Mutations of a minibinder directed at a bacterial MmcQ/YjbR family DNA-binding protein

Target sequence: MPTNNFPFDLVRKLAMTLPNVVEGTVHGAPSWKLNGKLLACQAVHKSAEPNSLLVKMSPADRKQLLSAEPDTYYVTEHYANASVILVRLDQINSKALKSLLKTSWLFLSEE

Starting binder, the first baseline: MLTKRERKIARLSEGQQRQLRMYYEDERKEYIEQALKKNPSALDTEEARRAFLEEFERDFYEILLN

Backbone model:
């Protein structure tokens, strides 16, 4: 159960700086989409830790992030075959989060 | 003619398709339970149930099928 929305207010602020990003909901939780494609959403599946952000990400970039920053980024078996990464929002600073969201934006733009 | 979603599913291995169906049924069950917990009358009409399930299905595949 989420105890506050502060980390997701920062996600909203940063995501909404990206061109053509629109806020919505996915499974009743906050989401951000680029041209109808999911960029990020609050992770609400039971396999995800509290205060997790789910972010669309190429498998190659996910592998690199999991290796480089395993305290920040993770994936569960549930998401293993999807092009997404999970982010512990209490372990990421705003600069890294902005860069991550831009990386996701670029990934979706190339599709 | 197959939809875009159906084409993506068709490219998956048989094992991956079975896993996706398992996740679908599990998550749908949980989302129905949560909806009824918040409002016991949430799915009392066919129209409400259809709308709920269509929204769930769209979101499910948006997350898990790339």
């Amino acid at each position: 159960m989420p105890t506050n929305n502060f980390p997701f207010d920062l996600v909203r602020k940063l995501a909404m700086t990206l061109p053509n990003v629109v806020e919505g909901t996915v499974h009743g939780a906050p989401s951000w989409k680029l041209n109808g494609k999911l960029l990020a959403c609050q992770a609400v599946h039971k396999s995800a830790e509290p205060n997790s952000l789910l972010v669309k990400m190429s498998p190659a970039d996910r592998k690199q992030l999991l290796s480089a920053e395993p305290d920040t980024y993770y994936v569960t078996e549930h998401y293993a075959n999807a092009s997404v990464i999970l982010v512990r929002l209490d372990q990421i600073n705003s600069k890294a989060l902005k860069s991550l969201l831009k990386t996701s934006w670029l990934f979706l733009s190339e599709e | 003619m197959l939809t875009k979603r159906e084409r993506k599913i068709a490219r998956l291995s048989e094992g991956q398709q079975r896993q996706l169906r398992m996740y679908y049924e599990d998550e749908r069950k949980e989302y129905i339970e949560q909806a009824l917990k918040k409002n016991p009358s949430a799915l009392d009409t066919e129209e409400a149930r259809r709308a709920f399930l269509e929204e769930f299905e769209r979101d499910f595949y948006e997350i898990l099928l790339n």

Every structure and effect reported here was computed by modelling the complex, and none was measured.

1. The first candidate combined E27->H and Y31->L in the binder's second helix with F56->Y in its third. E27 had rested against the target's H45 and H78, hydrogen bonding to the latter, while Y31 and F56 had both leaned on the target's H27. The combination was a heavy loser for predicted binding, and the baseline was kept. No reliable arrangement of the complex emerged. Losing an acid beside two histidines, or an aromatic ring beside a third, could have been responsible, but the mutations could not be separated.

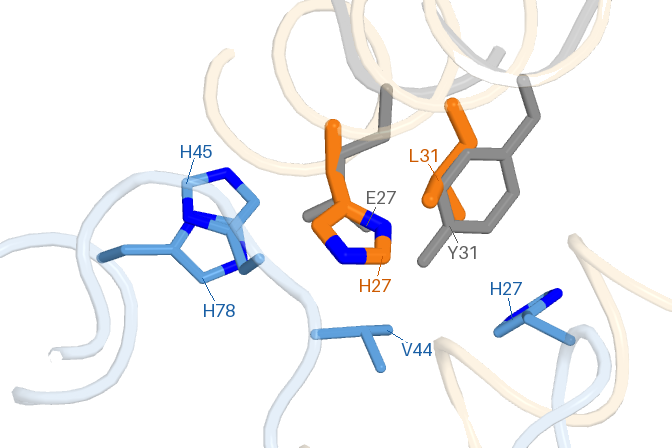
Binder mutations E27->H and Y31->L near the target's H27, V44, H45 and H78, with old side chains in gray, new ones in orange and target residues in blue. Each close-up shows one of several predicted models, with close polar atoms joined by dashes; the text goes by what most predictions agree on, which may be fewer bonds.

2. D26->M and E62->R were made together. The binder's D26 had formed a salt bridge with the target's K46. E62 had touched the target's L38 and hydrogen bonded to its backbone, while its own backbone bonded to the target's K56. The binder bearing both mutations was predicted to stick far worse than the baseline and was dropped. Its placement was uncertain. Methionine cannot form a salt bridge, and arginine may have been repelled by the target's K33 and K37, so either change was a plausible cause.

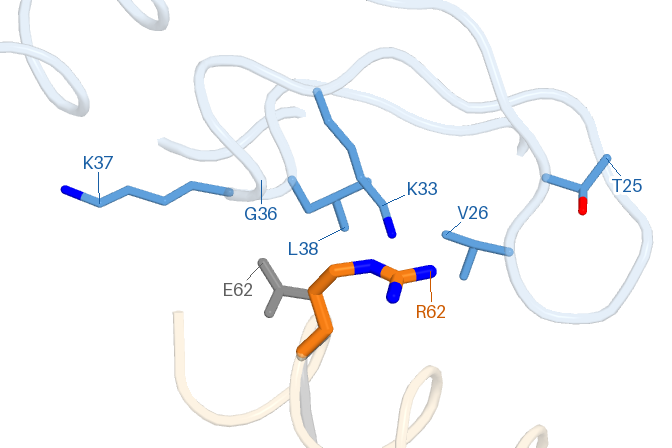
Binder mutation E62->R, overlaid on the earlier pose, near the target's K33, G36, K37 and L38.

3. Y23->F removed the hydroxyl from a second-helix tyrosine that had lain against the target's H78 and hydrogen bonded to the backbone of its E77. For predicted binding, the mutation was about neutral, and the baseline stood. F23 kept the contact with H78 without the hydrogen bond. Elsewhere, the backbones of the binder's I63 and N66 gained bonds to the target's K56, and N66 stopped nestling against the target's A82 and S83. The ring therefore seemed to matter more than its hydroxyl.

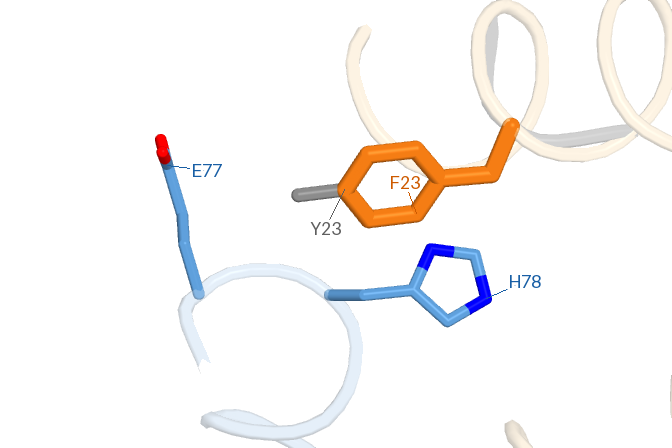
Binder mutation Y23->F beside the target's E77 and H78.

4. E62->Q exchanged an acid for an amide at the third-helix position that had engaged the target's L38 and K56. This mutation was a loser for predicted binding and was not retained. Q62 gave up both contacts with L38 and bonded to the backbone of the target's G36 instead. The main-chain bond to K56 survived, joined by another from the binder's I63. These gains apparently did not repay the loss of the L38 contacts, or of a negative charge near the target's lysines.

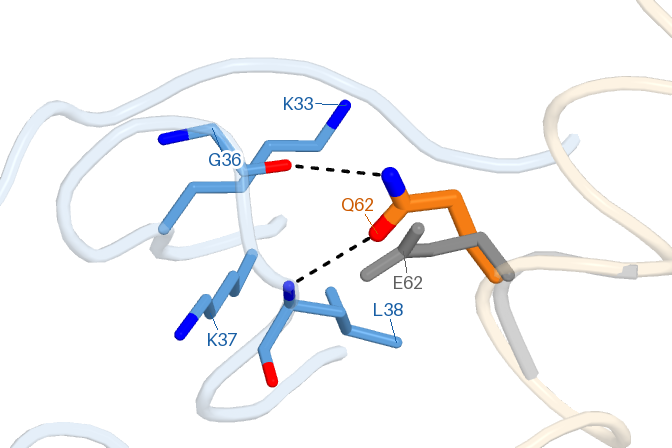
Binder mutation E62->Q among the target's K33, G36, K37 and L38.

5. This candidate paired Q19->N with E27->H, both in the second helix. Q19 had hydrogen bonded to the target's N81, and E27 had sat against the target's H45 and H78. The binder bearing the pair was expected to hold the target far less well than the baseline, which remained in place. The model could not settle on a bound position. Asparagine may have been too short to reach N81, and histidine may have been a poor substitute for the acid, but neither was tested alone.

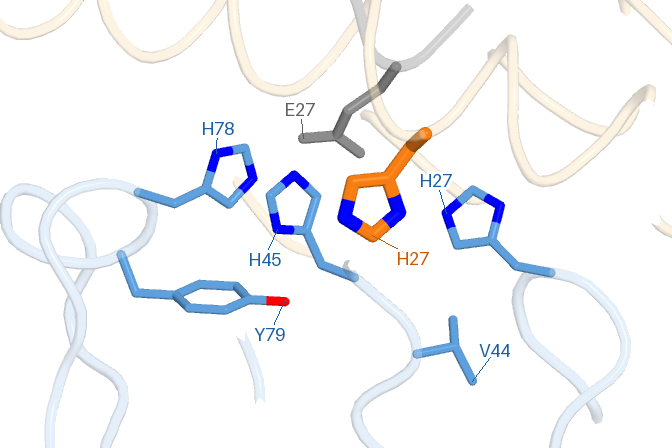
Binder mutation E27->H near the target's H27, H45, H78 and Y79.

6. E27->A cut the same glutamate back to a methyl group, removing the atoms that had bonded to the target's H78 and reached toward its H45. For predicted binding, this was severely detrimental, and the mutation was discarded. No dependable complex was obtained. As a single change, it showed that position 27 mattered in its own right, probably because a carboxylate can accept hydrogen bonds from histidines and attract any positive charge they carry.

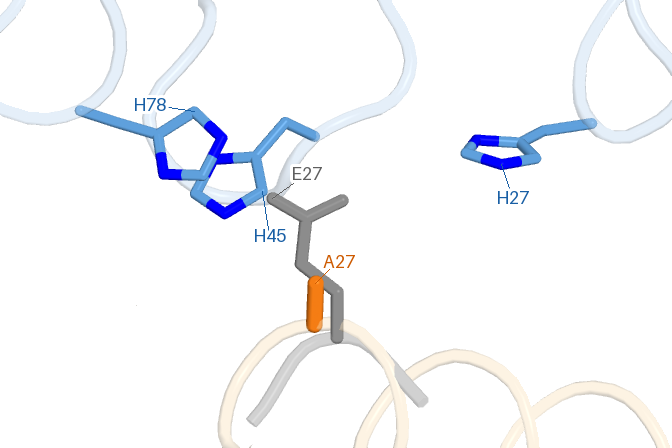
Binder mutation E27->A near the target's H27, H45 and H78.

7. I63->A shortened a third-helix isoleucine that had been lodged against the target's V26 and Y79. It was a major loser for predicted binding, so I63 stayed. The candidate had no trustworthy docked structure. Isoleucine presumably supplied the greasy bulk needed to cover these two side chains, where alanine would have left a gap.

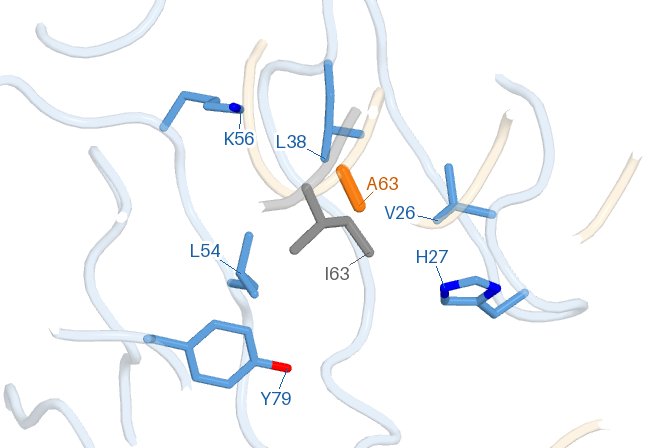
Binder mutation I63->A, overlaid on the earlier pose, among the target's V26, L38, L54 and Y79.

8. E30->K reversed the charge of a second-helix residue that had lain alongside the target's K46 and formed a salt bridge with it. The binder bearing this mutation was modelled as sticking much more weakly than the baseline and was set aside. Its position on the target was unresolved. The likely explanation was that an attraction had become a repulsion between two lysines.

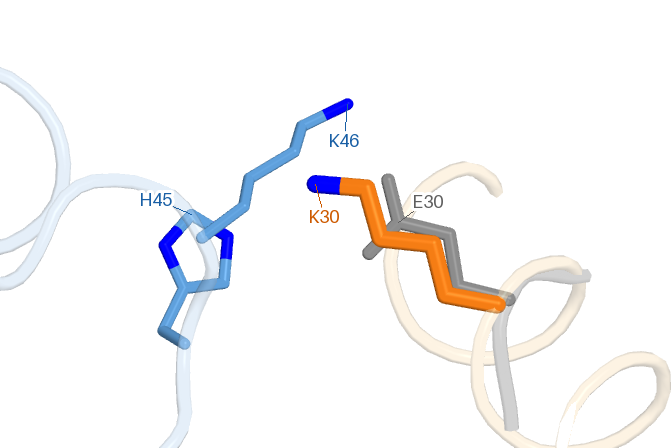
Binder mutation E30->K, overlaid on the earlier pose, beside the target's H45 and K46.

9. Q19->F put an aromatic ring in place of the binder glutamine that had hydrogen bonded to the target's N81. For predicted binding, the mutation was strongly detrimental, and the baseline was unchanged. The model offered no credible pose. A phenyl ring cannot replace an amide's hydrogen bond, and it may also have been too bulky for this polar spot.

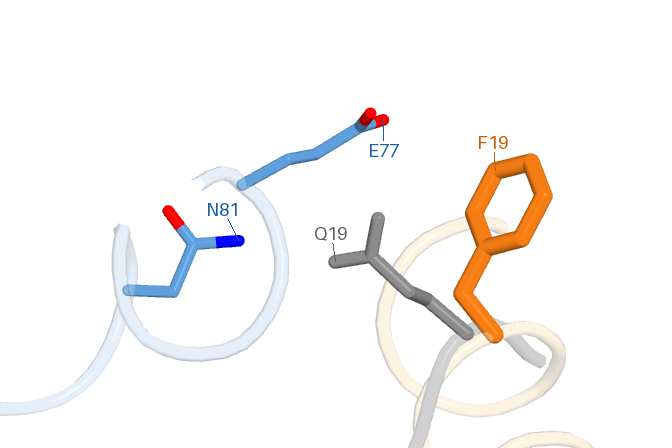
Binder mutation Q19->F, overlaid on the earlier pose, near the target's E77 and N81.

10. E30->Q was combined with D59->Y. E30 had paired with the target's K46, and D59, in the third helix, had touched the target's V26 and H27 and hydrogen bonded to the H27 backbone. The pair was a heavy loser for predicted binding and was abandoned. The complex was too uncertain to read contacts from. Both mutations removed a negative charge, and tyrosine may also have crowded the target's loop, but their shares of the loss were unknown.

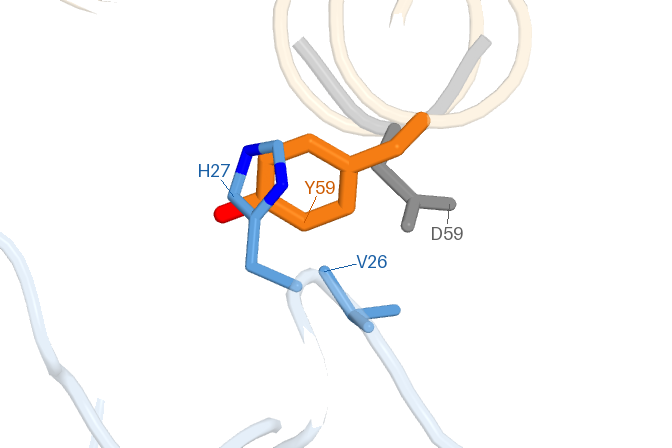
Binder mutation D59->Y, overlaid on the earlier pose, beside the target's V26 and H27.

11. D26->E was made together with E62->Q. D26 had formed a salt bridge with the target's K46, and E62 had contacted the target's L38 and K56. The binder bearing both was predicted to stick better than the baseline and became the new baseline. E26 kept the salt bridge. Q62 left L38, hydrogen bonded to the target's K33 and the G36 backbone, and retained its main-chain bond to K56. The binder's I63 also gained a backbone bond to K56, while its N66 ceased to rest on the target's S83. Since E62->Q alone had been unfavorable, D26->E made the difference in this setting. Its extra length may have let the binder settle so that Q62 reached K33, although D26->E was never tried by itself.

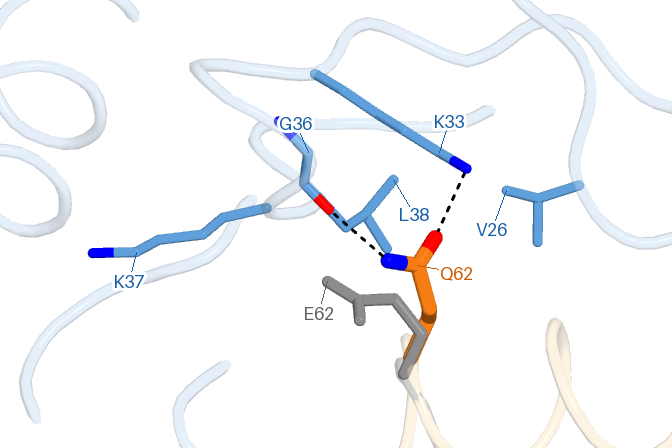
Binder mutation E62->Q near the target's V26, K33, G36, K37 and L38.

12. E27->D shortened by one carbon the binder acid that had touched the target's H45 and H78 but hydrogen bonded only to H78. For predicted binding, it was greatly beneficial, and it was carried forward. D27 hydrogen bonded to both histidines. The binder's N66 regained its contact with the target's S83, while E26 and E30 lost their salt bridges to the target's K46. The shorter side chain probably held the carboxylate where it could serve both rings, which fitted the poor results with alanine and with the histidine-containing candidates. The K46 bridges appeared dispensable in this arrangement.

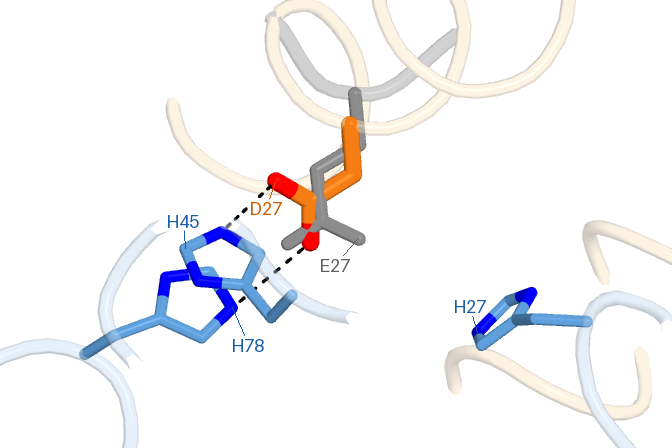
Binder mutation E27->D near the target's H27, H45 and H78.

13. This candidate carried Q16->R, Y23->F and E55->R. Q16, in the second helix, had only grazed the target's N81, and E55, in the third, had just brushed the target's T25. Y23 by then simply rested against the target's H78. The trio was a winner for predicted binding, and all three mutations entered the baseline. R16 lay against N81 and hydrogen bonded to its backbone, F23 stayed on H78, and R55 made no lasting contact with the target. The binder's N66 lost its hold on the target's S83. The long reach of R16 was the most visible explanation, but no candidate isolated it, and an electrostatic contribution from R55 remained possible.

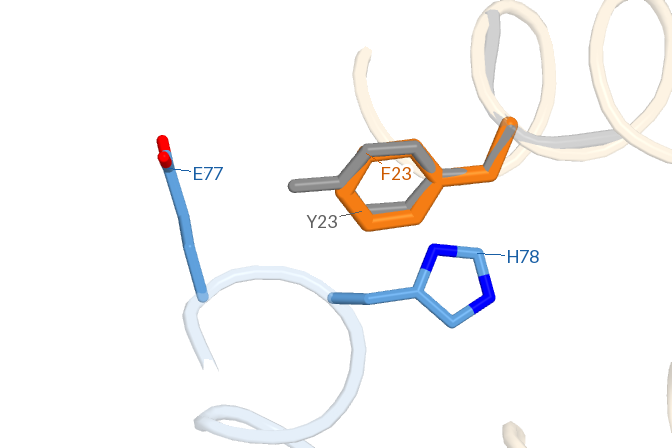
Binder mutation Y23->F next to the target's E77 and H78.

14. L64->D introduced an acid at a third-helix position that had sat against the target's H78 and Y79. The binder bearing it was expected to stick far worse than the baseline, and leucine was retained. No convincing bound structure was found. Aspartate probably removed nonpolar cover from the two rings and placed a charge where it was poorly hydrated. Being close to a histidine was thus not enough to make an acid suitable.

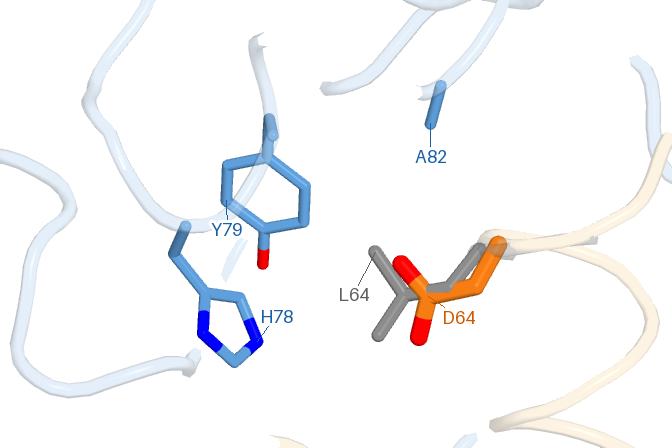
Binder mutation L64->D, overlaid on the earlier pose, near the target's H78, Y79 and A82.

15. F56->Y added a hydroxyl to the binder ring that had leaned on the target's H27. For predicted binding, the mutation was roughly neutral, and the baseline kept F56. Y56 made the same contact and gained no hydrogen bond to the target. Either ring seemed adequate, which suggested that this mutation had not been the main problem in the first candidate.

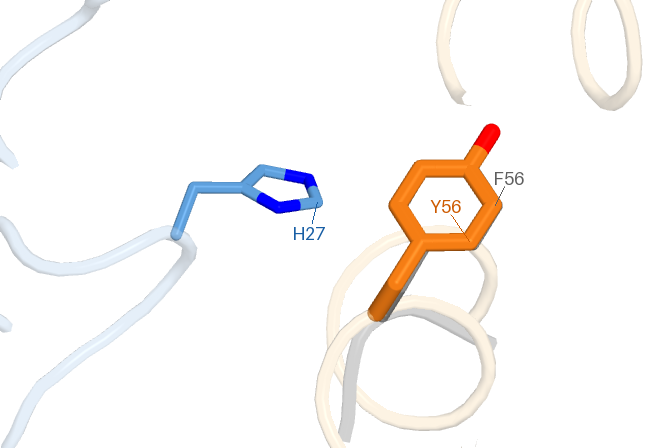
Binder mutation F56->Y beside the target's H27.

16. R16->Y, F56->Y and D59->Q were applied together. R16 had contacted the target's N81 and bonded to its backbone, F56 had touched the target's H27, and D59 had met the target's V26 and H27, bonding to the H27 backbone. The set was a severe loser for predicted binding and was not adopted. The binder could not be placed with any certainty. Because F56->Y had been tolerated alone, suspicion fell on the loss of the arginine, the aspartate or both.

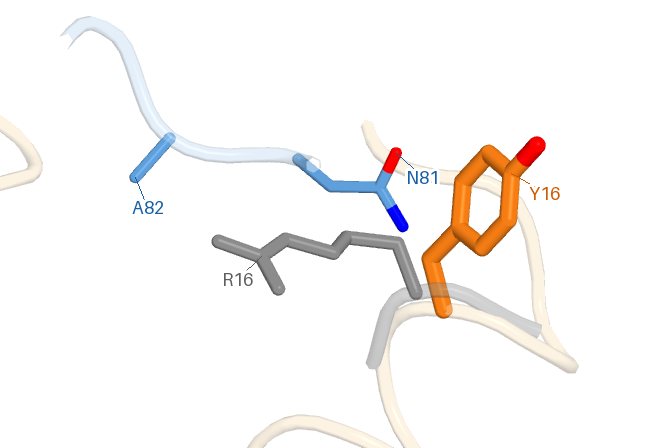
Binder mutation R16->Y, overlaid on the earlier pose, near the target's N81 and A82.

The best design was candidate 13, which differed from the start by Q16->R, Y23->F, D26->E, E27->D, E55->R and E62->Q. Its interface was modelled with confidence, and its predicted binding was far better than that of the starting binder.

Final sequence: MLTKRERKIARLSEGRQRQLRMFYEEDRKEYIEQALKKNPSALDTEEARRAFLERFERDFYQILLN

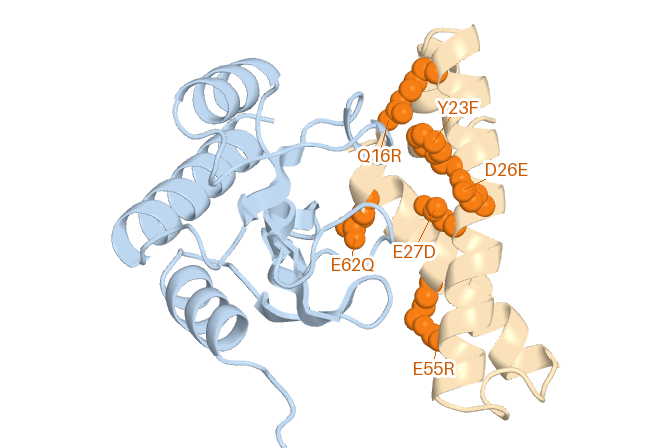
The whole final complex, with the target in pale blue, the binder in pale orange and the side chains that differ from the start as orange spheres.

The predictions favored a binder with a short acid at position 27, bridging the target's H45 and H78, and large aliphatic residues at 63 and 64, covering the target's V26, H78 and Y79. Aromatic rings suited position 23, against the target's H78, and position 56, against its H27, with phenylalanine and tyrosine serving about equally. The binder's Y31 and D59 also held the target's H27, although both were changed only alongside other residues. At the target's N81, the preferred design offered hydrogen-bonding side chains, glutamine at 19 and, less certainly, arginine at 16. Glutamine at 62, bonding to the target's K33 and G36, was favored only once glutamate occupied 26.

The predictions argued against alanine at binder positions 27 and 63, an acid at 64, phenylalanine at 19, and lysine at 30 near the target's K46. Histidine at 27, arginine at 62 and replacements of D59 appeared only in unfavorable combinations, and so warranted caution without being individually ruled out.